The starting design was a nanobody posed against an ABM domain-containing protein from Nostoc sp., possibly represented here by a single domain. All structures were modelled, and every gain, loss or lack of change described is a computed estimate, not a measurement.

Target sequence: MAVTLIAVFEVPWEVVDRFLAEWNEDKDFMIRQPGFIDGTLYRSAQTDAHFRFVNVARWEREDDWRDALRAGYEERRERGIDRMADWQARGITVTATVYDPALQY

Starting nanobody: QVQLQESGGGLVQAGGSLRLSCAKSGRGYDVYAYGWFRQAPGKEREFVAAIAVSDGSTNYADSVKGRFTILRDKGMNTAYLQMNSLEPEDTAVYYCAARAKRPGGSRYYEFWGQGTQVTVSS

Computed backbone of the complex, before any changes:
Amino acid sequence: MAVTLIAVFEVPWEVVDRFLAEWNEDKDFMIRQPGFIDGTLYRSAQTDAHFRFVNVARWEREDDWRDALRAGYEERRERGIDRMADWQARGITVTATVYDPALQY
Amino acid sequence: QVQLQESGGGLVQAGGSLRLSCAKSGRGYDVYAYGWFRQAPGKEREFVAAIAVSDGSTNYADSVKGRFTILRDKGMNTAYLQMNSLEPEDTAVYYCAARAKRPGGSRYYEFWGQGTQVTVSS
């Protein structure tokens, strides 16, 4: 059964364009990995929202997502990129969790 | 504490230009970024432009891209908003804001000026 990944991002206004470019680059790797289904990155319509962006994506299995995440970290590290450290230095945070539906309506 | 003072607002005809200034003073933290926000009567405050101190990276609201430019003094105490091709819809109080470097890390713009009125007439 497919699982839903939800990632929430705090992104300061001054780094939004940089964040989007870097996220899009990292997304291009993730969408080629086994088990990826689809996804959308949402931008808040509210100026003062706590989470400026939310990614909602579907994966065939949780382990597919975990494997893809690890592969992405390794690929970036081989190129000398530490995305999480770079984002943390700019005030960007991410929390990502896998969900199943609890209630539908 | 960080203090911000805007200047340069006023009345201008449509198609005209204005430059807003934001001077930082007072005891307090260095800043990560300056931002400009605006609020028209009866509307929510909206984002206009921001600039990162560390590398000069910028972000603009779609409604002002190509017309407005945010700049900063290399001394890091003044930010500017150059506003070109002004339209009546740009009429608002413009606020300067800053995201400060402080322990515990603020991810939001916490320090705000008093605002400067910009009025664009037809």

Residues are numbered sequentially along each chain, without an antibody numbering scheme. The nanobody sat over a target loop bearing Trp13 and Glu14. Its framework residues Phe37 and Phe47 lay against Trp13, its Ala33, Ala50 and Ala52 surrounded Glu14, and CDR3 reached both target residues and the strand at Glu10. CDR2 extended toward the target helix carrying Asp17 and Arg18. Each variant was made from, and compared with, the best design so far, termed the parent.

The first variant, Arg99Leu, replaced a CDR3 arginine that lay against target Pro12, formed a salt bridge with Glu14 and hydrogen-bonded to the Arg90 backbone. It scored far below the parent and could not be placed reliably. Leucine can form neither polar interaction, which probably left Glu14 short of a partner.

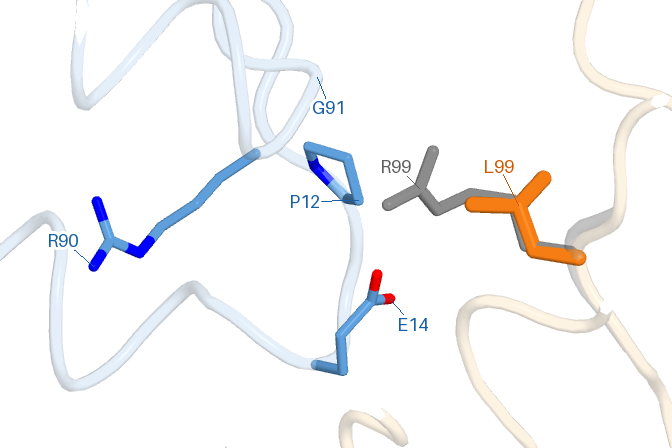
Arg99Leu overlaid on the parent's pose, with the old side chain in gray, the new one in orange and target Pro12, Glu14, Arg90 and Gly91 in blue. In every panel, a dashed line is a polar contact in that particular model; only those that persist from model to model count as bonds in the text.

Arg99His + Arg107Asn changed the same arginine along with another in CDR3, which formed a salt bridge with target Glu10 and touched Gly91 and Thr93. The calculation disfavored the pair, and its pose was uncertain. Removing positive charge opposite two glutamates was a plausible cause, although the mutations could not be judged separately.

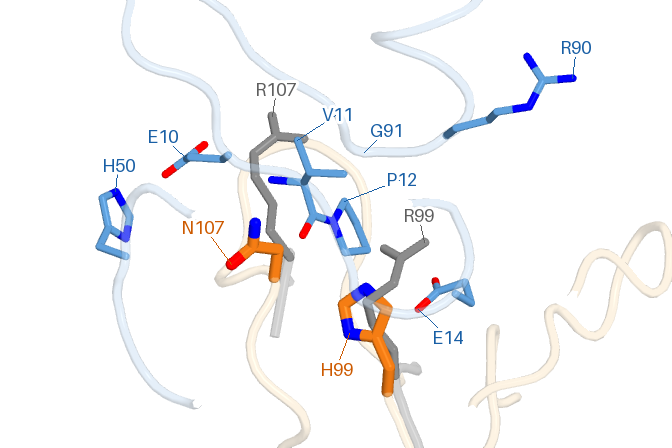
Arg99His + Arg107Asn near target Glu10, Pro12, Glu14 and Arg90.

In CDR2, Ser57Asp altered a serine that only grazed target Glu14 and Arg18. The mutation was predicted to stabilize the complex, and this variant became the parent. Asp57 formed a salt bridge with Arg18, suggesting that a negative charge suited this basic patch of the target.

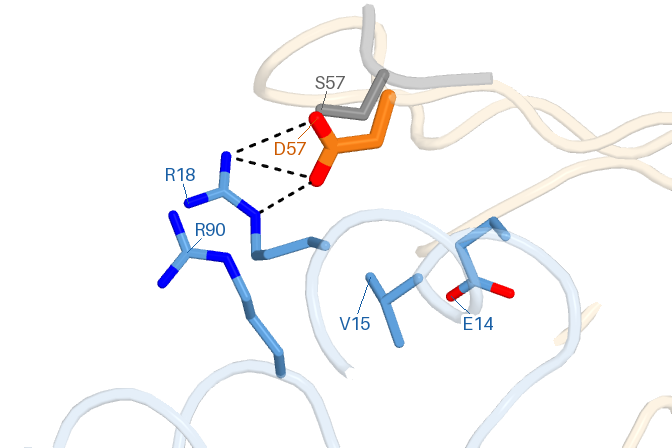
Ser57Asp with target Glu14, Val15, Arg18 and Arg90.

Asn59Lys + Arg107Thr combined mutations in two loops. Asn59 in CDR2 hydrogen-bonded to the backbone of target Trp13 and rested on Glu14 and Val16, while Arg107 paired with Glu10. The variant was strongly disfavored, with no dependable pose. A long lysine may have crowded the target loop, and threonine could not supply the salt bridge; either or both may have been responsible.

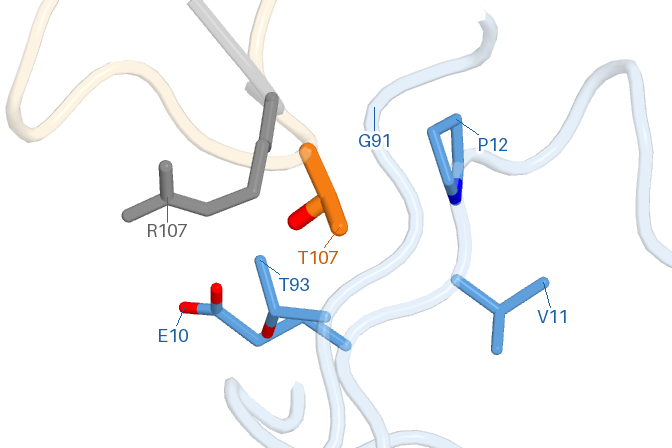
The Arg107Thr site of the double variant, with target Glu10, Pro12, Gly91 and Thr93.

Ala33Pro changed the CDR1 alanine lying against target Glu14. The predicted result was a large destabilization. Proline still touched Glu14, and binder Tyr108 gained contact with target Asp48, but Arg107 lost Glu10 and Arg99 lost its hydrogen bond to the Arg90 backbone. The rigid ring may have shifted the neighboring CDR3.

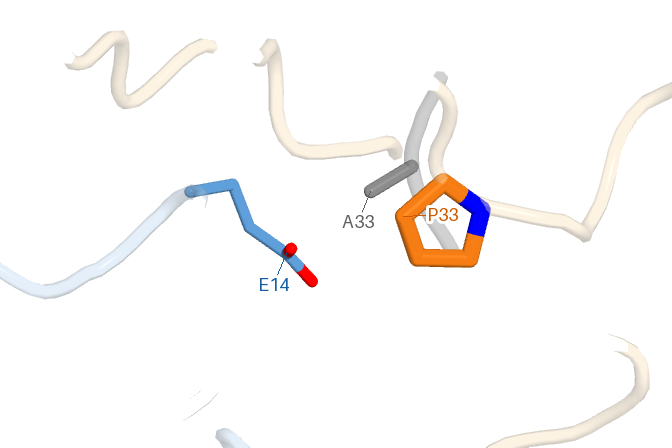
Ala33Pro beside target Glu14.

Tyr109Trp enlarged a CDR3 residue that packed against target Trp13 and hydrogen-bonded to Glu14. This variant fell far below the parent in score, and its placement was unresolved. Tryptophan is aromatic too, but is bulkier and lacks the hydroxyl that presumably reached Glu14.

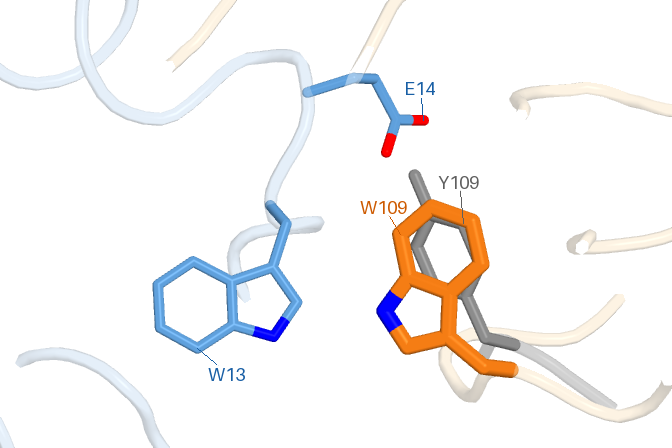
Tyr109Trp with target Trp13 and Glu14.

In Thr58Ile + Tyr108Gln, the CDR2 threonine had made only marginal contact with target Glu14 and Asp17, whereas the CDR3 tyrosine had hydrogen-bonded to Glu10 and His50 and packed against the latter. The calculation favored the combination, and both mutations were carried forward. Ile58 remained peripheral, and Gln108 merely brushed His50. Binder Asp57 gained contact with Val15, while the Asp55 salt bridge to Arg18 and the Arg99 hydrogen bond to Arg90 disappeared. These contacts did not explain the gain, and neither mutation could be credited alone.

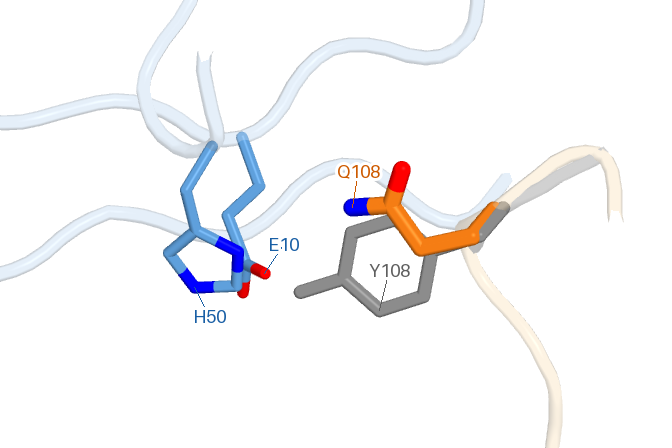
The Tyr108Gln site of the double variant, with target Glu10 and His50.

Tyr109Gly removed the side chain that bridged target Trp13 and Glu14. It was predicted to destabilize the complex severely. Glycine made no persistent contact, and the interface rearranged: binder Ala33 met Trp13, Asn59 exchanged backbone partners, and Asp57 lost Val15 and a salt bridge with Arg90. The tyrosine had apparently helped hold the target loop in register.

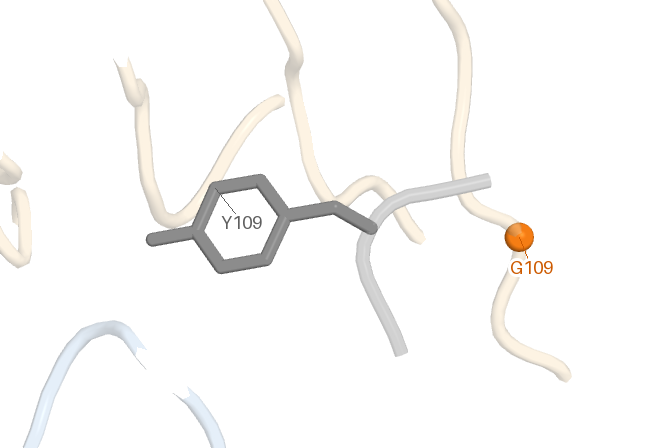
Tyr109Gly, with the parent overlaid on the new pose and no target residue close enough to be drawn.

Arg99Lys exchanged one basic residue for another at a position that now packed against target Pro12 and Glu14 and formed a salt bridge with the latter. The variant scored far below the parent. Lysine kept the salt bridge but not the packing, and binder Arg107 lost Thr93, although framework Asp62 gained a salt bridge with target Arg43. Charge alone thus seemed insufficient; arginine's broad, flat guanidinium group probably mattered as well.

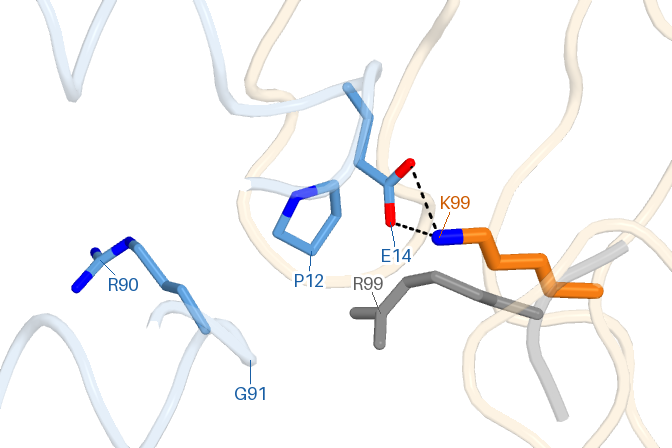
Arg99Lys with target Pro12, Glu14, Arg90 and Gly91.

Asp57Asn + Asn59Ile altered two CDR2 residues: the aspartate, which touched target Val15 and paired with Arg18 and Arg90, and the asparagine, which bonded to the Trp13 backbone and touched Glu14. The calculation strongly disfavored this variant and settled on no reliable arrangement. Lost charge and a branched nonpolar group facing the target backbone were both possible causes.

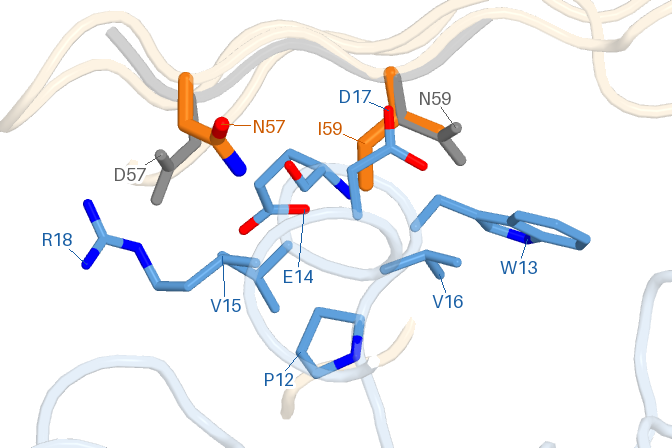
Asp57Asn + Asn59Ile overlaid on the parent's pose, along the target segment from Pro12 to Arg18.

Asp57Tyr changed only the aspartate that paired with those two target arginines. It scored below the parent. Tyrosine packed against Asp17 and Arg18 and hydrogen-bonded to the Arg18 backbone, and binder Arg107 regained a hydrogen bond to Gly91. However, the position's salt bridges were gone, as was that between binder Asp55 and target Arg90. Charge complementarity appeared to be worth more here than added bulk.

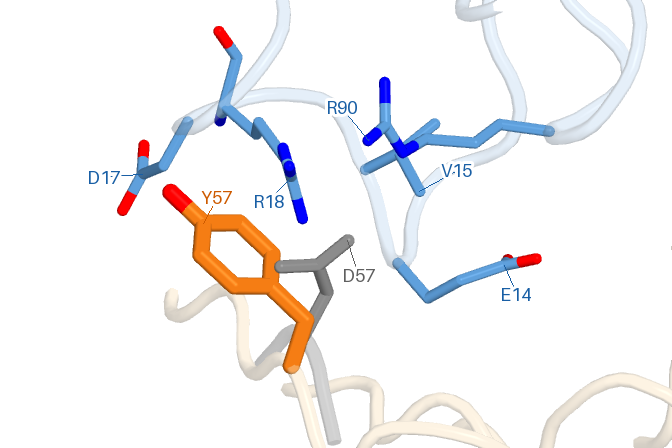
Asp57Tyr with target Val15, Asp17, Arg18 and Arg90.

Ala33Asn placed a polar amide where the alanine's methyl group met target Glu14. A large destabilization was predicted, and the binding mode was left uncertain. Taken with the proline result, this suggested that the site had little room for anything larger than alanine.

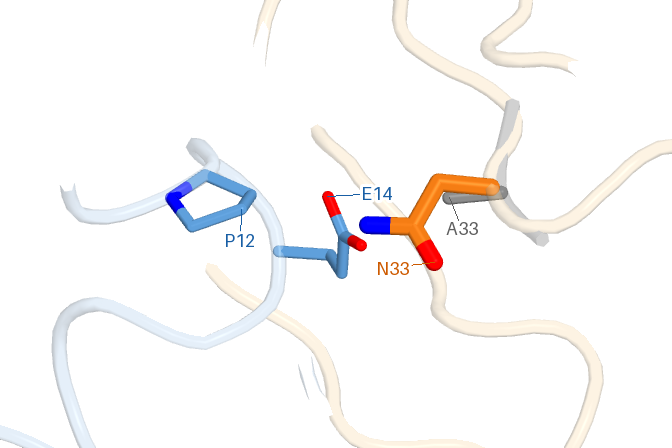
Ala33Asn overlaid on the parent's pose, near target Pro12 and Glu14.

Asn59Ser shortened the residue that touched target Glu14 and bonded to the Trp13 backbone. The variant scored above the parent and replaced it. Ser59 hydrogen-bonded to the backbone of Trp13, Glu14, Val16 and Asp17. In the framework, the Tyr60 backbone and Lys65 engaged target Asp17, and Asp62 paired with Arg43, while Arg107 in CDR3 lost its packing against Gly91. The small hydroxyl side chain probably nestled where the target loop turns into the helix, letting the framework approach more closely.

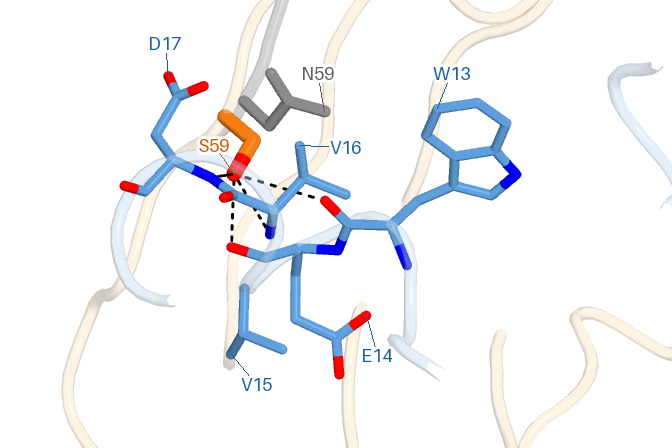
Asn59Ser with the target segment from Trp13 to Asp17.

Tyr109Asn substituted a short amide for the ring that contacted target Trp13 and Glu14. The calculation disfavored it by a wide margin. Asn109 had no lasting contact with the target; binder Ala33, Arg99 and Glu110 met Trp13 instead, and Ser59 lost its bond to that residue's backbone. With the tryptophan and glycine variants, this implied a need for tyrosine's particular combination of ring, reach and hydroxyl.

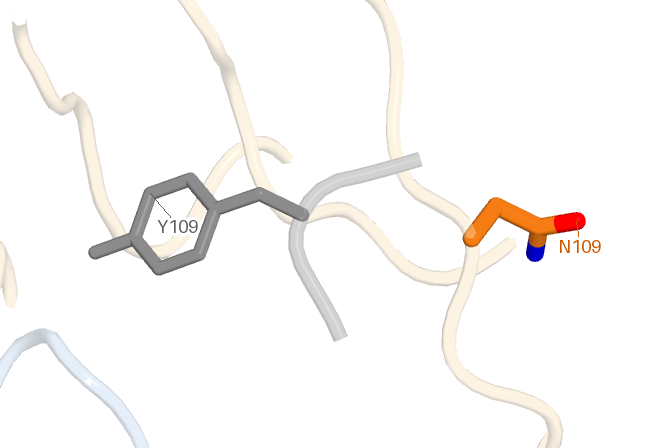
Tyr109Asn, with the parent overlaid on the new pose and no target residue near enough to appear.

Ser59Tyr put an aromatic ring in place of the serine that bonded to the target backbone between Trp13 and Asp17. It was predicted to destabilize the complex greatly, and no trustworthy pose emerged. Although tyrosine also bears a hydroxyl, it was probably too large to present it in the same niche.

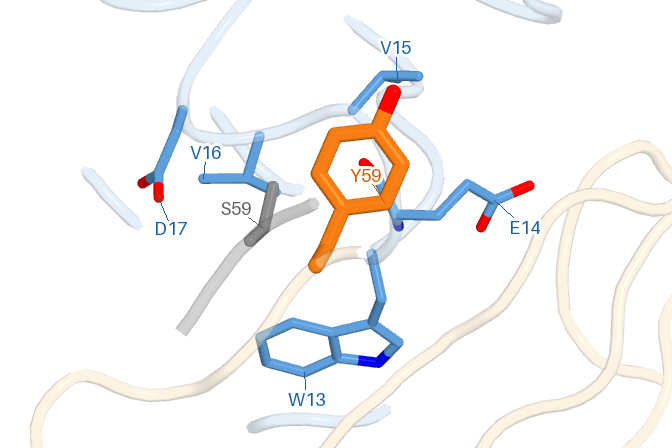
Ser59Tyr with the target segment from Trp13 to Asp17.

Ser59Arg gave the same backbone-binding position a positive charge near target Glu14 and Asp17. This variant scored far below the parent and lacked a well-defined pose. Any attraction to the acidic residues was likely outweighed by crowding, consistent with the results for the other bulky replacements here.

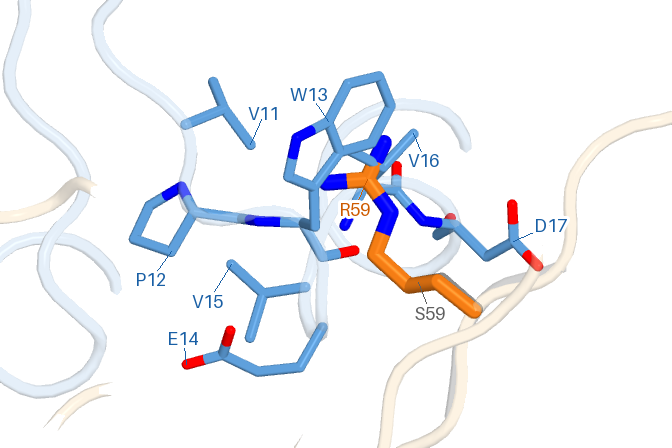
Ser59Arg overlaid on the parent's pose, along the target segment from Val11 to Asp17.

The best design overall carried Ser57Asp + Thr58Ile + Asn59Ser + Tyr108Gln. It scored far above the starting design, and its interface was predicted with confidence.

Final nanobody: QVQLQESGGGLVQAGGSLRLSCAKSGRGYDVYAYGWFRQAPGKEREFVAAIAVSDGDISYADSVKGRFTILRDKGMNTAYLQMNSLEPEDTAVYYCAARAKRPGGSRQYEFWGQGTQVTVSS

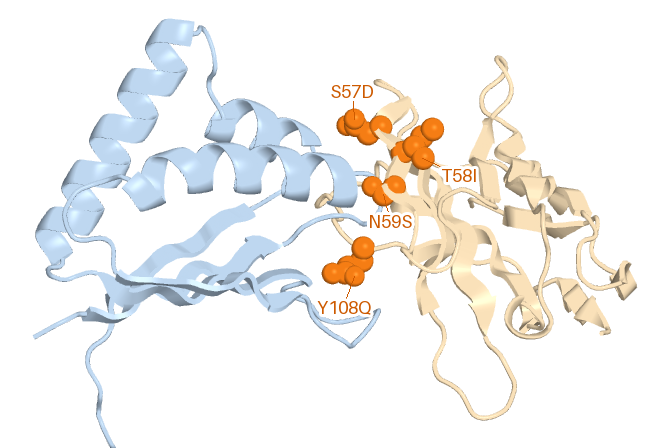
The whole final complex, with the target in pale blue, the binder in pale orange and the side chains that differ from the start as orange spheres.

Overall, the predictions favored a binder that closely enclosed target Trp13 and Glu14. This meant tyrosine at binder position 109 to engage both, arginine at 99 to pair with Glu14 and cover Pro12, and a small alanine at 33. Phe37, Phe47, Ala50 and Ala52 completed the enclosure but were never varied. In CDR2, the calculation preferred aspartate at 57, facing target Arg18 and Arg90, and serine at 59, bonding to exposed target backbone. Arg107 remained against Glu10 and Thr93, although it was only ever mutated in pairs, so its own contribution was unresolved. Ile58 and Gln108 were favored together without making substantial contacts. The changes to avoid, according to the predictions, were bulk at 33 or 59, loss of negative charge at 57, and replacement of Arg99 or Tyr109, even by residues as similar as lysine and tryptophan.